The target was the bacterial enzyme 2-C-methyl-D-erythritol 4-phosphate cytidylyltransferase: MNKVSAIILAAGSGSRFGEIKQFKELNGNPIWVYSINTFILSECVDELILVVPNYSLETLKKSQIFISLNKEDNIKLVSGGESRKDSVINGLKSVKEANDIVCIHDAARPFIKTSYIKYSIDACSEFDGAIIAIPAVDTVKKADNQLIKNTIDRESLWMAQTPQTFKKDKLLYAIKNFSHLNITDESILMEEANFKIKLIEGDQSNFKITNAIDWELAKVIVKGE

The starting design was an 89-residue minibinder: GFRRFRRAVARTRRRYEPDPEVRLTANMIGSVLGPEADEEPGEFDDLFDRIRRYVRRQARTARPRTRRLLRALLRDLDRLQAEYRAEAA

Predicted starting complex, target first:
Amino acid sequence: MNKVSAIILAAGSGSRFGEIKQFKELNGNPIWVYSINTFILSECVDELILVVPNYSLETLKKSQIFISLNKEDNIKLVSGGESRKDSVINGLKSVKEANDIVCIHDAARPFIKTSYIKYSIDACSEFDGAIIAIPAVDTVKKADNQLIKNTIDRESLWMAQTPQTFKKDKLLYAIKNFSHLNITDESILMEEANFKIKLIEGDQSNFKITNAIDWELAKVIVKGE
Amino acid sequence: GFRRFRRAVARTRRRYEPDPEVRLTANMIGSVLGPEADEEPGEFDDLFDRIRRYVRRQARTARPRTRRLLRALLRDLDRLQAEYRAEAA
């Protein structure tokens, strides 16, 4: 059994639709709770690291919902940084030394399935990491200033999701050696280091909540009606 | 697919939501069971087993009234699993 730490990123600005994301409730629970629940029920990880805005740390630590979830003392709270990369680095500093695999997930993807968590971890027995992704389904256009240049062949294109699961030592190596890059996810660093990263097909229900439409869909999903 | 099962999951969640000591557990179950209904049957049966283990752990340290509710929830999980299997057939 691999020793696995999950890093749940909840430190990003949650104000895209006028509320702090970690306090916005979906059917009576903050959004980050759904990801924590799924990771707990996966039984694939032996610690969870929840990365939150620094100003939320003490309030959350004392909250009834966090205390209830953390009865077994397996959830660490960590302050986020200025960027996603900084928040991941802060989470990595808290990982148990004995844990060889890190599983990085956006709290804004509350509907991740326990099976995808498991598959991404299992892939590390053969690959240096794995990410959940879905094939591109719409025609993809390359454009400059909204003037179409050409169509890109979508046959081999994938839209990245999370979790993104990596061998810890290789991720730390990639961060150390390619920290100058502007990145949108951690797999970019692994690619630059020439590590082998597996794609695991997810589905559209694992969407990131980024706008009001996503929020309305999330409400429908949670109510199950 | 699985519309009857998902409605049964929602009914079960709503049954326990009024109790503040069980609400978090009920919402956790609802948030996982509905979306994962399309998984392989063996994988989904394993999910029920993981949920049962979680609920039993909660019950071990719970007050008598809350423990009774959690044990009732365990029985409802058995019914939900049967409903899933019936709809999957």

The site combined an exposed, largely hydrophobic helical surface, including target Tyr34, Leu41, Ile65 and Leu69, with polar and charged neighbors such as Glu43, Glu72, Lys113 and Thr114. The binder's second helix lay across it, while the third ran past target Leu41 and the first reached the target's C-terminus. All structures and binding changes here were computed, not measured. Each variant was built on the baseline, the best design up to that point.

Leu47Trp was predicted to be strongly unfavorable for binding. Binder Leu47, on the third helix, had only grazed target Thr114, and with tryptophan there the complex could not be modelled with confidence. A residue that makes little contact may still have little room, and the bulky indole probably did not fit. The starting design remained the baseline.

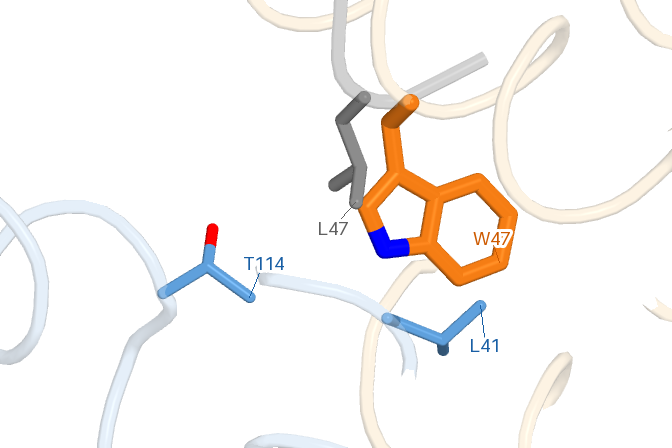
Leu47Trp near target Leu41 and Thr114, with the old side chain in gray, the new one in orange and target residues in blue. Only one of the repeated predictions is pictured each time, with dashes for its possible hydrogen bonds; a bond that most other predictions lack is treated as absent in the text.

For Asn27Ser + Arg50His + Arg57Asp, the prediction was sharply reduced binding. Binder Asn27 had been marginal, but Arg50 had hydrogen-bonded to target Thr114 and the Leu41 backbone, and Arg57 had formed a salt bridge with target Glu72. The variant had no reliable pose and was dropped. Histidine lacks arginine's reach, and aspartate would face a like charge, so either could have hurt, though their effects were not separated.

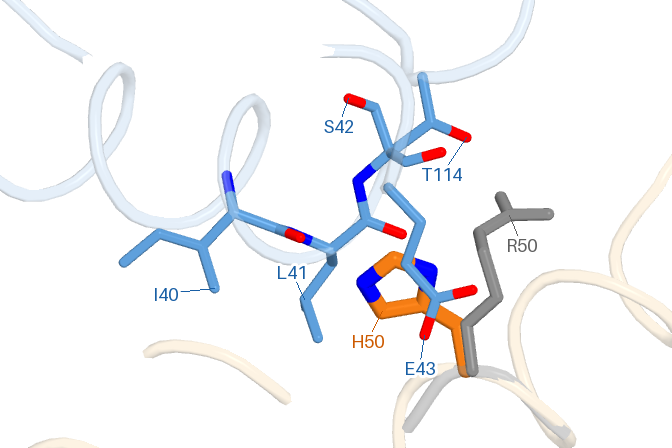
Arg50His, with the variant laid onto the earlier design's pose, beside target Leu41, Ser42, Glu43 and Thr114.

With Ala26Val + Asn27Gln, predicted binding went up. Position 26, on the second helix, had no stable target contact in either form. Binder Asn27 had only brushed target Asn27 and Asn29, whereas the longer glutamine hydrogen-bonded to Asn29. That extra reach plausibly helped, although the valine's part was unknown. The pair became the baseline despite losing binder Arg14's salt bridge to target Glu225 and binder Ser31's packing against target Tyr34.

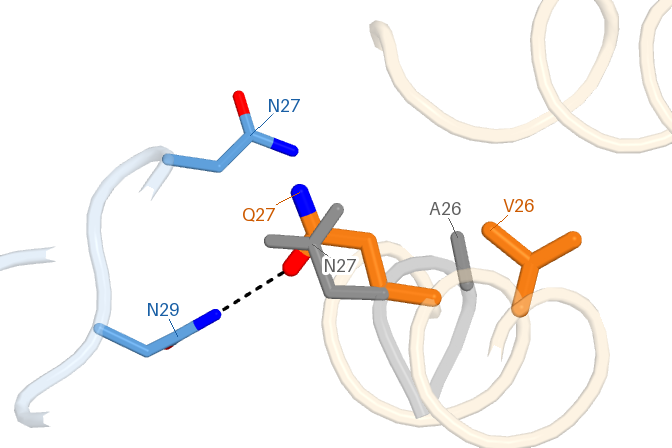
Ala26Val + Asn27Gln, shown with target Asn27 and Asn29.

The computed effect of Ser31His was an increase in binding. Serine, midway along the second helix, had made only faint contact with target Asn37. Histidine packed against target Tyr34 and Phe111 and hydrogen-bonded to the Pro110 backbone, while binder Met28 gained contact with target Val33 and Tyr34. A flat ring with polar nitrogens seemed well suited to aromatic neighbors beside an exposed backbone. This change was carried forward.

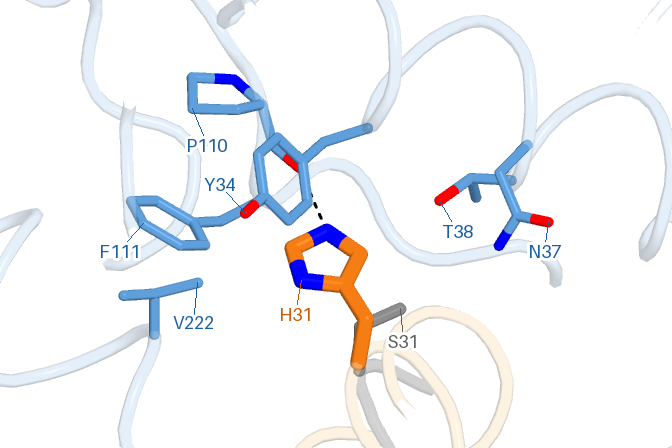
Ser31His among target Tyr34, Asn37, Pro110 and Phe111.

Carrying Glu17Asp + Glu43Asp, the binder was greatly impaired in predicted binding. Position 17 had no lasting target contact before or after. Binder Glu43, on the third helix, had packed against and hydrogen-bonded to target Tyr119, which the shorter aspartate hardly reached. Packing by binder Met28 and Glu36 also thinned, and binder Glu39 lost its bond to target Ser115. Preserving charge was not enough here, though neither change could be blamed alone. Both were discarded.

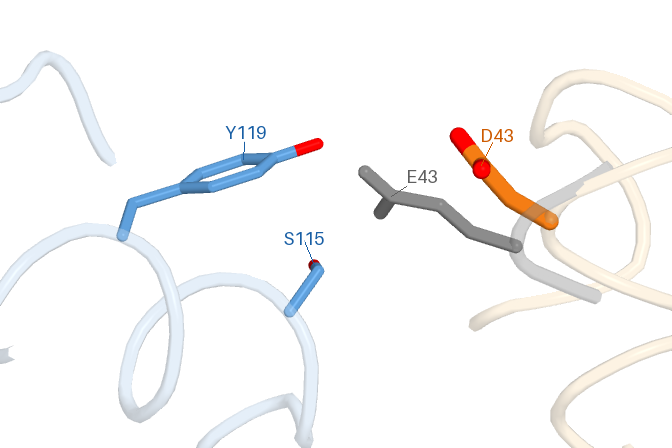
Glu43Asp beside target Ser115 and Tyr119.

Leu24Phe was strongly unfavorable for modelled binding and was not kept. Leucine, on the second helix, had rested against target Ile65 and Leu69. Phenylalanine instead lay against target Asn29, Val33, Tyr34 and Asn37, while binder Met28 lost target Val33 and binder Val32 lost target Thr38. The ring apparently could not take leucine's place and disturbed its neighbors. Touching more residues did not make a better fit.

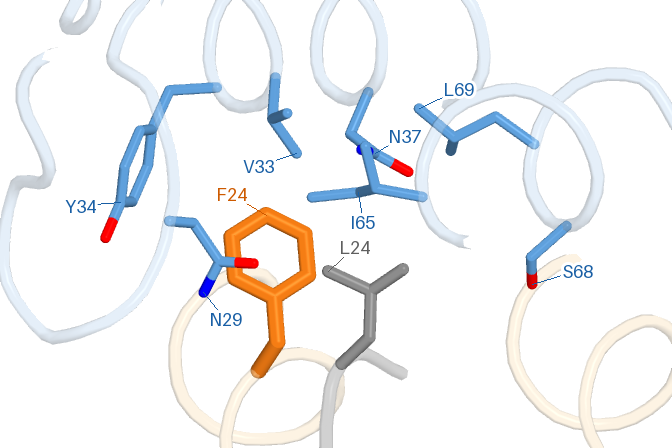
Leu24Phe with target Asn29, Val33, Tyr34, Asn37, Ile65 and Leu69.

For Phe44Leu, the prediction was essentially no effect on binding, and the baseline stood. Neither side chain at this third-helix position steadily touched the target. Binder Glu39 lost its bond to target Ser115, and binder Glu43 let go of target Tyr119. Those contacts therefore looked dispensable here, a reason not to pin the earlier Glu17Asp + Glu43Asp result on them alone.

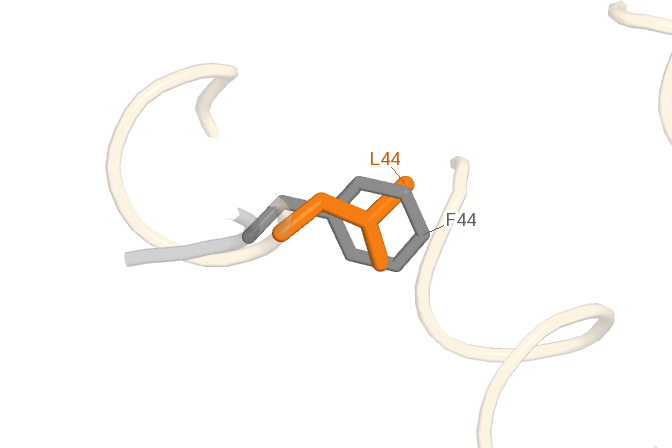
Phe44Leu, with no target residue close enough to be drawn.

With Arg13Gln + Glu36Ser + Arg53Met, predicted binding went down. Binder Arg13 had hydrogen-bonded to the backbone of target Val222 and Lys223. Binder Glu36 had packed against target Lys113 and Thr114, bonding to the threonine's side chain and backbone, and binder Arg53 had paired with target Glu43. Each replacement kept only a glancing contact, and binder Arg50 lost its hydrogen bonds too. New contacts, including a salt bridge from binder Glu43 to target Lys118, evidently did not compensate. The set was dropped.

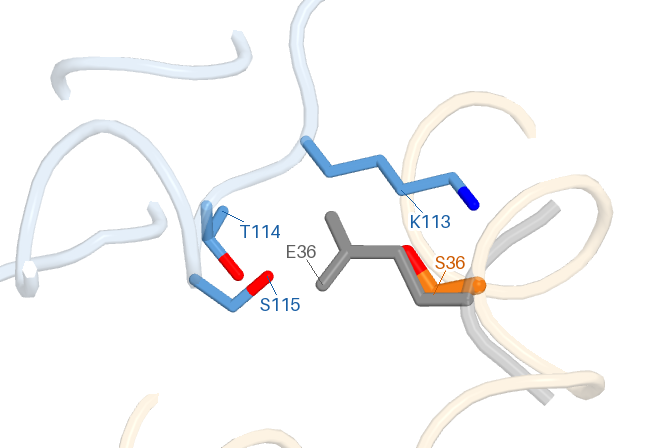
Glu36Ser next to target Lys113, Thr114 and Ser115.

The computed effect of Met28Ser + Val32Asn + Arg60Tyr was a large decrease in binding. Binder Met28 had packed against target Val33, Tyr34 and Asn37, and Val32 against target Thr38 and Leu41. Serine offered only a hydrogen bond to Asn37, asparagine bonded to target Thr114, and position 60 stayed out of steady contact. The pose shifted, taking binder Leu24 off target Ile65 and Leu69. Polar bonds seemed a poor exchange for hydrophobic packing, and the baseline was retained.

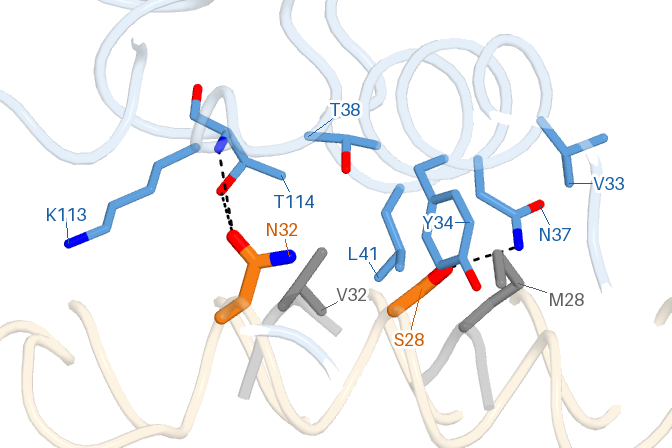
Met28Ser + Val32Asn facing target Val33, Tyr34, Asn37, Thr38, Leu41 and Thr114.

Carrying Met28Asn alone, the binder was expected to bind far more weakly than the baseline. Asparagine touched target Asn37 and Leu41 but gave up methionine's packing on Val33 and Tyr34, and binder Val32 lost target Thr38. This discarded variant isolated position 28 and agreed with the serine result, suggesting that the spot needed a long, flexible, nonpolar side chain.

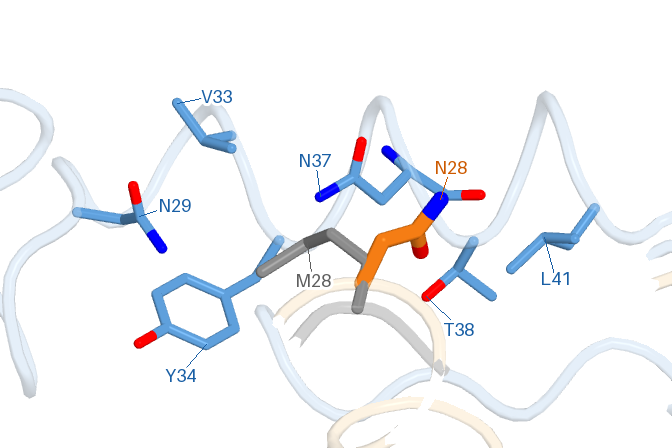
Met28Asn with target Val33, Tyr34, Asn37 and Leu41.

Arg7Gln + Pro35Asn + Glu39Asp was predicted to be favorable for binding. The first-helix change gave up only a faint contact with target Glu225. Binder Pro35 had skimmed target Lys113, while asparagine packed against target Phe111. In the following loop, Asp39 kept glutamate's salt bridge to target Lys113 and hydrogen bond to Ser115. The new packing, or relief from a proline within a helix, may have helped, but no change was tested alone. All three entered the baseline.

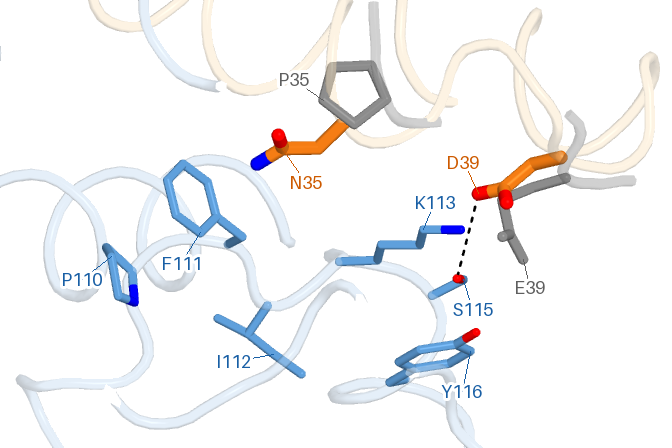
Pro35Asn + Glu39Asp along target Phe111, Lys113 and Ser115.

For Val9Met + Tyr84Trp, the prediction was reduced binding, so neither was kept. These positions, on the first and fourth helices, had no stable target contact before or after. Yet the pose moved: binder Leu24 left target Ile65 and Leu69, and binder Gln27 lost its bond to target Asn29. The larger side chains may have altered the binder's own packing, but the contacts did not reveal the cause.

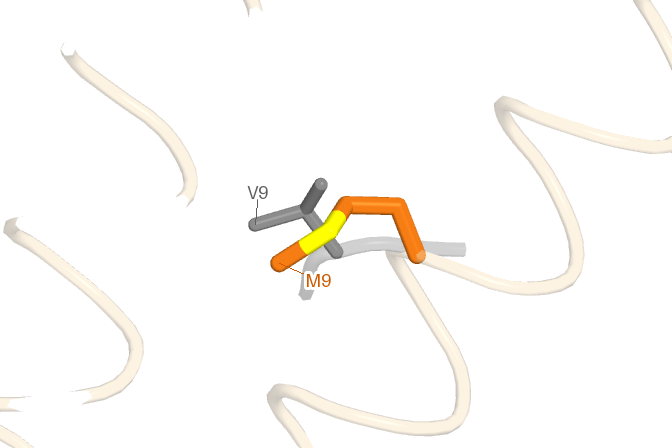
Val9Met, with no target residue near enough to be shown.

With Glu36Leu + Glu43Lys, predicted binding fell steeply. Leucine still lay against target Lys113 but could not replace glutamate's hydrogen bonds to Thr114. Lysine at binder position 43 scarcely met target Tyr119, and binder Val32 lost target Thr38. Removing one acid and reversing another's charge near target lysines was probably costly, although the two effects were confounded. The baseline stayed.

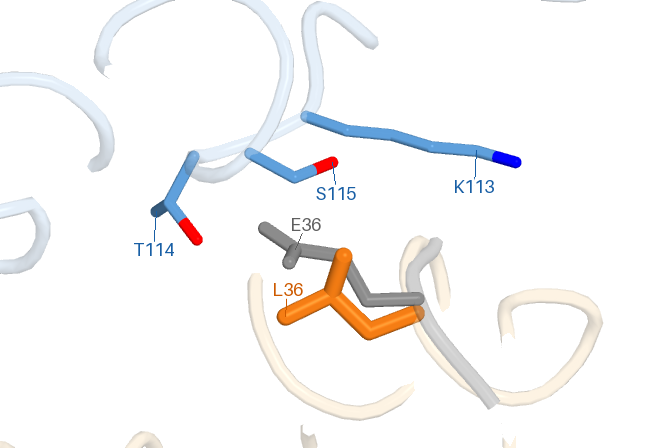
Glu36Leu beside target Lys113, Thr114 and Ser115.

The computed effect of Val32Gln + Arg50Phe was a large decrease in binding, and the pair was set aside. Glutamine kept valine's contacts with target Thr38 and Leu41, added a hydrogen bond to Thr38 and reached Thr114. Phenylalanine, however, lost arginine's bonds to target Leu41 and Thr114 and only grazed Leu41, Ser42 and Glu43. Binder His31 also lost its bond to the target Pro110 backbone. The arginine's removal seemed the likelier cause, though a polar residue beside Leu41 could also have hurt.

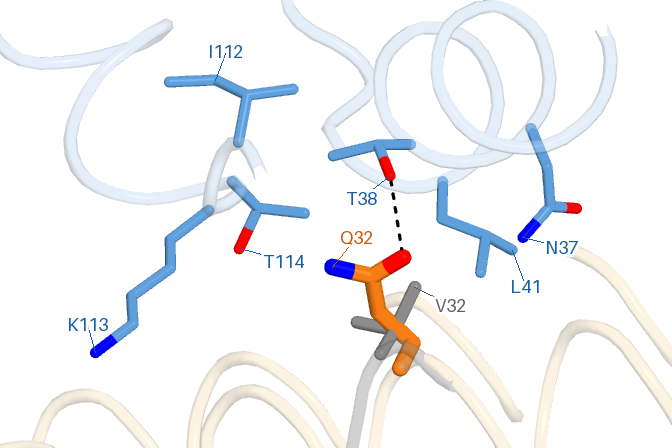
Val32Gln among target Thr38, Leu41 and Thr114.

Carrying Val32Ile + Leu47Ile, the binder was about unchanged in predicted binding. Ile32 packed against target Thr38 and Leu41 as valine had, while position 47 lost its slight contact with target Thr114. Binder His31 gained contact with target Glu225, and binder Asn35 bonded to the target Phe111 backbone, with no clear net benefit. Similar aliphatic side chains appeared to be tolerated at both positions, and the baseline was not replaced.

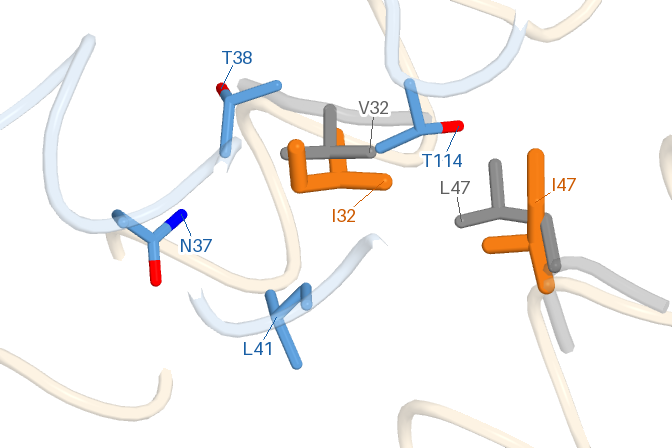
Val32Ile + Leu47Ile near target Thr38, Leu41 and Thr114.

The best design overall carried Arg7Gln + Ala26Val + Asn27Gln + Ser31His + Pro35Asn + Glu39Asp. It had a confidently modelled interface and was predicted to bind far better than the start: GFRRFRQAVARTRRRYEPDPEVRLTVQMIGHVLGNEADDEPGEFDDLFDRIRRYVRRQARTARPRTRRLLRALLRDLDRLQAEYRAEAA

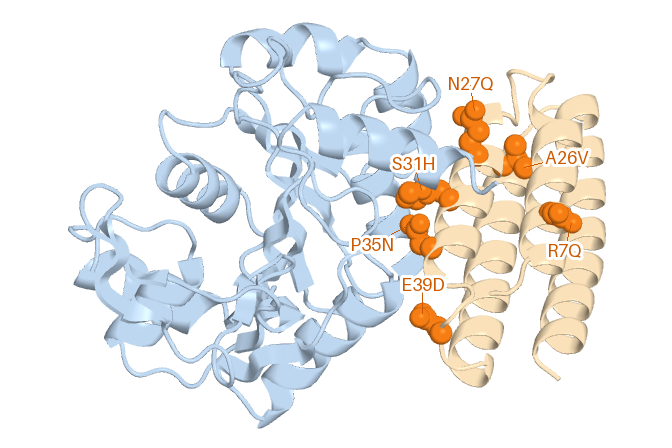
The whole final complex, with the target in pale blue, the binder in pale orange and side chains that differ from the start as orange spheres.

For this target, the predictions favored a second helix with closely fitted nonpolar side chains: leucine at binder position 24 against target Ile65 and Leu69, methionine at 28 against Val33 and Tyr34, and valine or isoleucine at 32 against Thr38 and Leu41. Histidine at 31, meeting target Tyr34, Pro110 and Phe111, was the one gain traced to a single change. Binder Gln27 and Asn35 arrived in favorable combinations.

Around that center, the favored designs kept binder Glu36 at target Thr114, an acid at 39 facing target Lys113, and binder Glu43 near target Tyr119. They also kept binder Arg50 bonded to target Thr114 and the Leu41 backbone, and binder Arg53 and Arg57 paired with target Glu43 and Glu72, though the evidence for these polar positions came mostly from combined changes. The predictions argued against bulky aromatics at binder positions 24 and 47, short polar residues at 28, and combinations that stripped away these charged contacts or enlarged residues 9 and 84 together.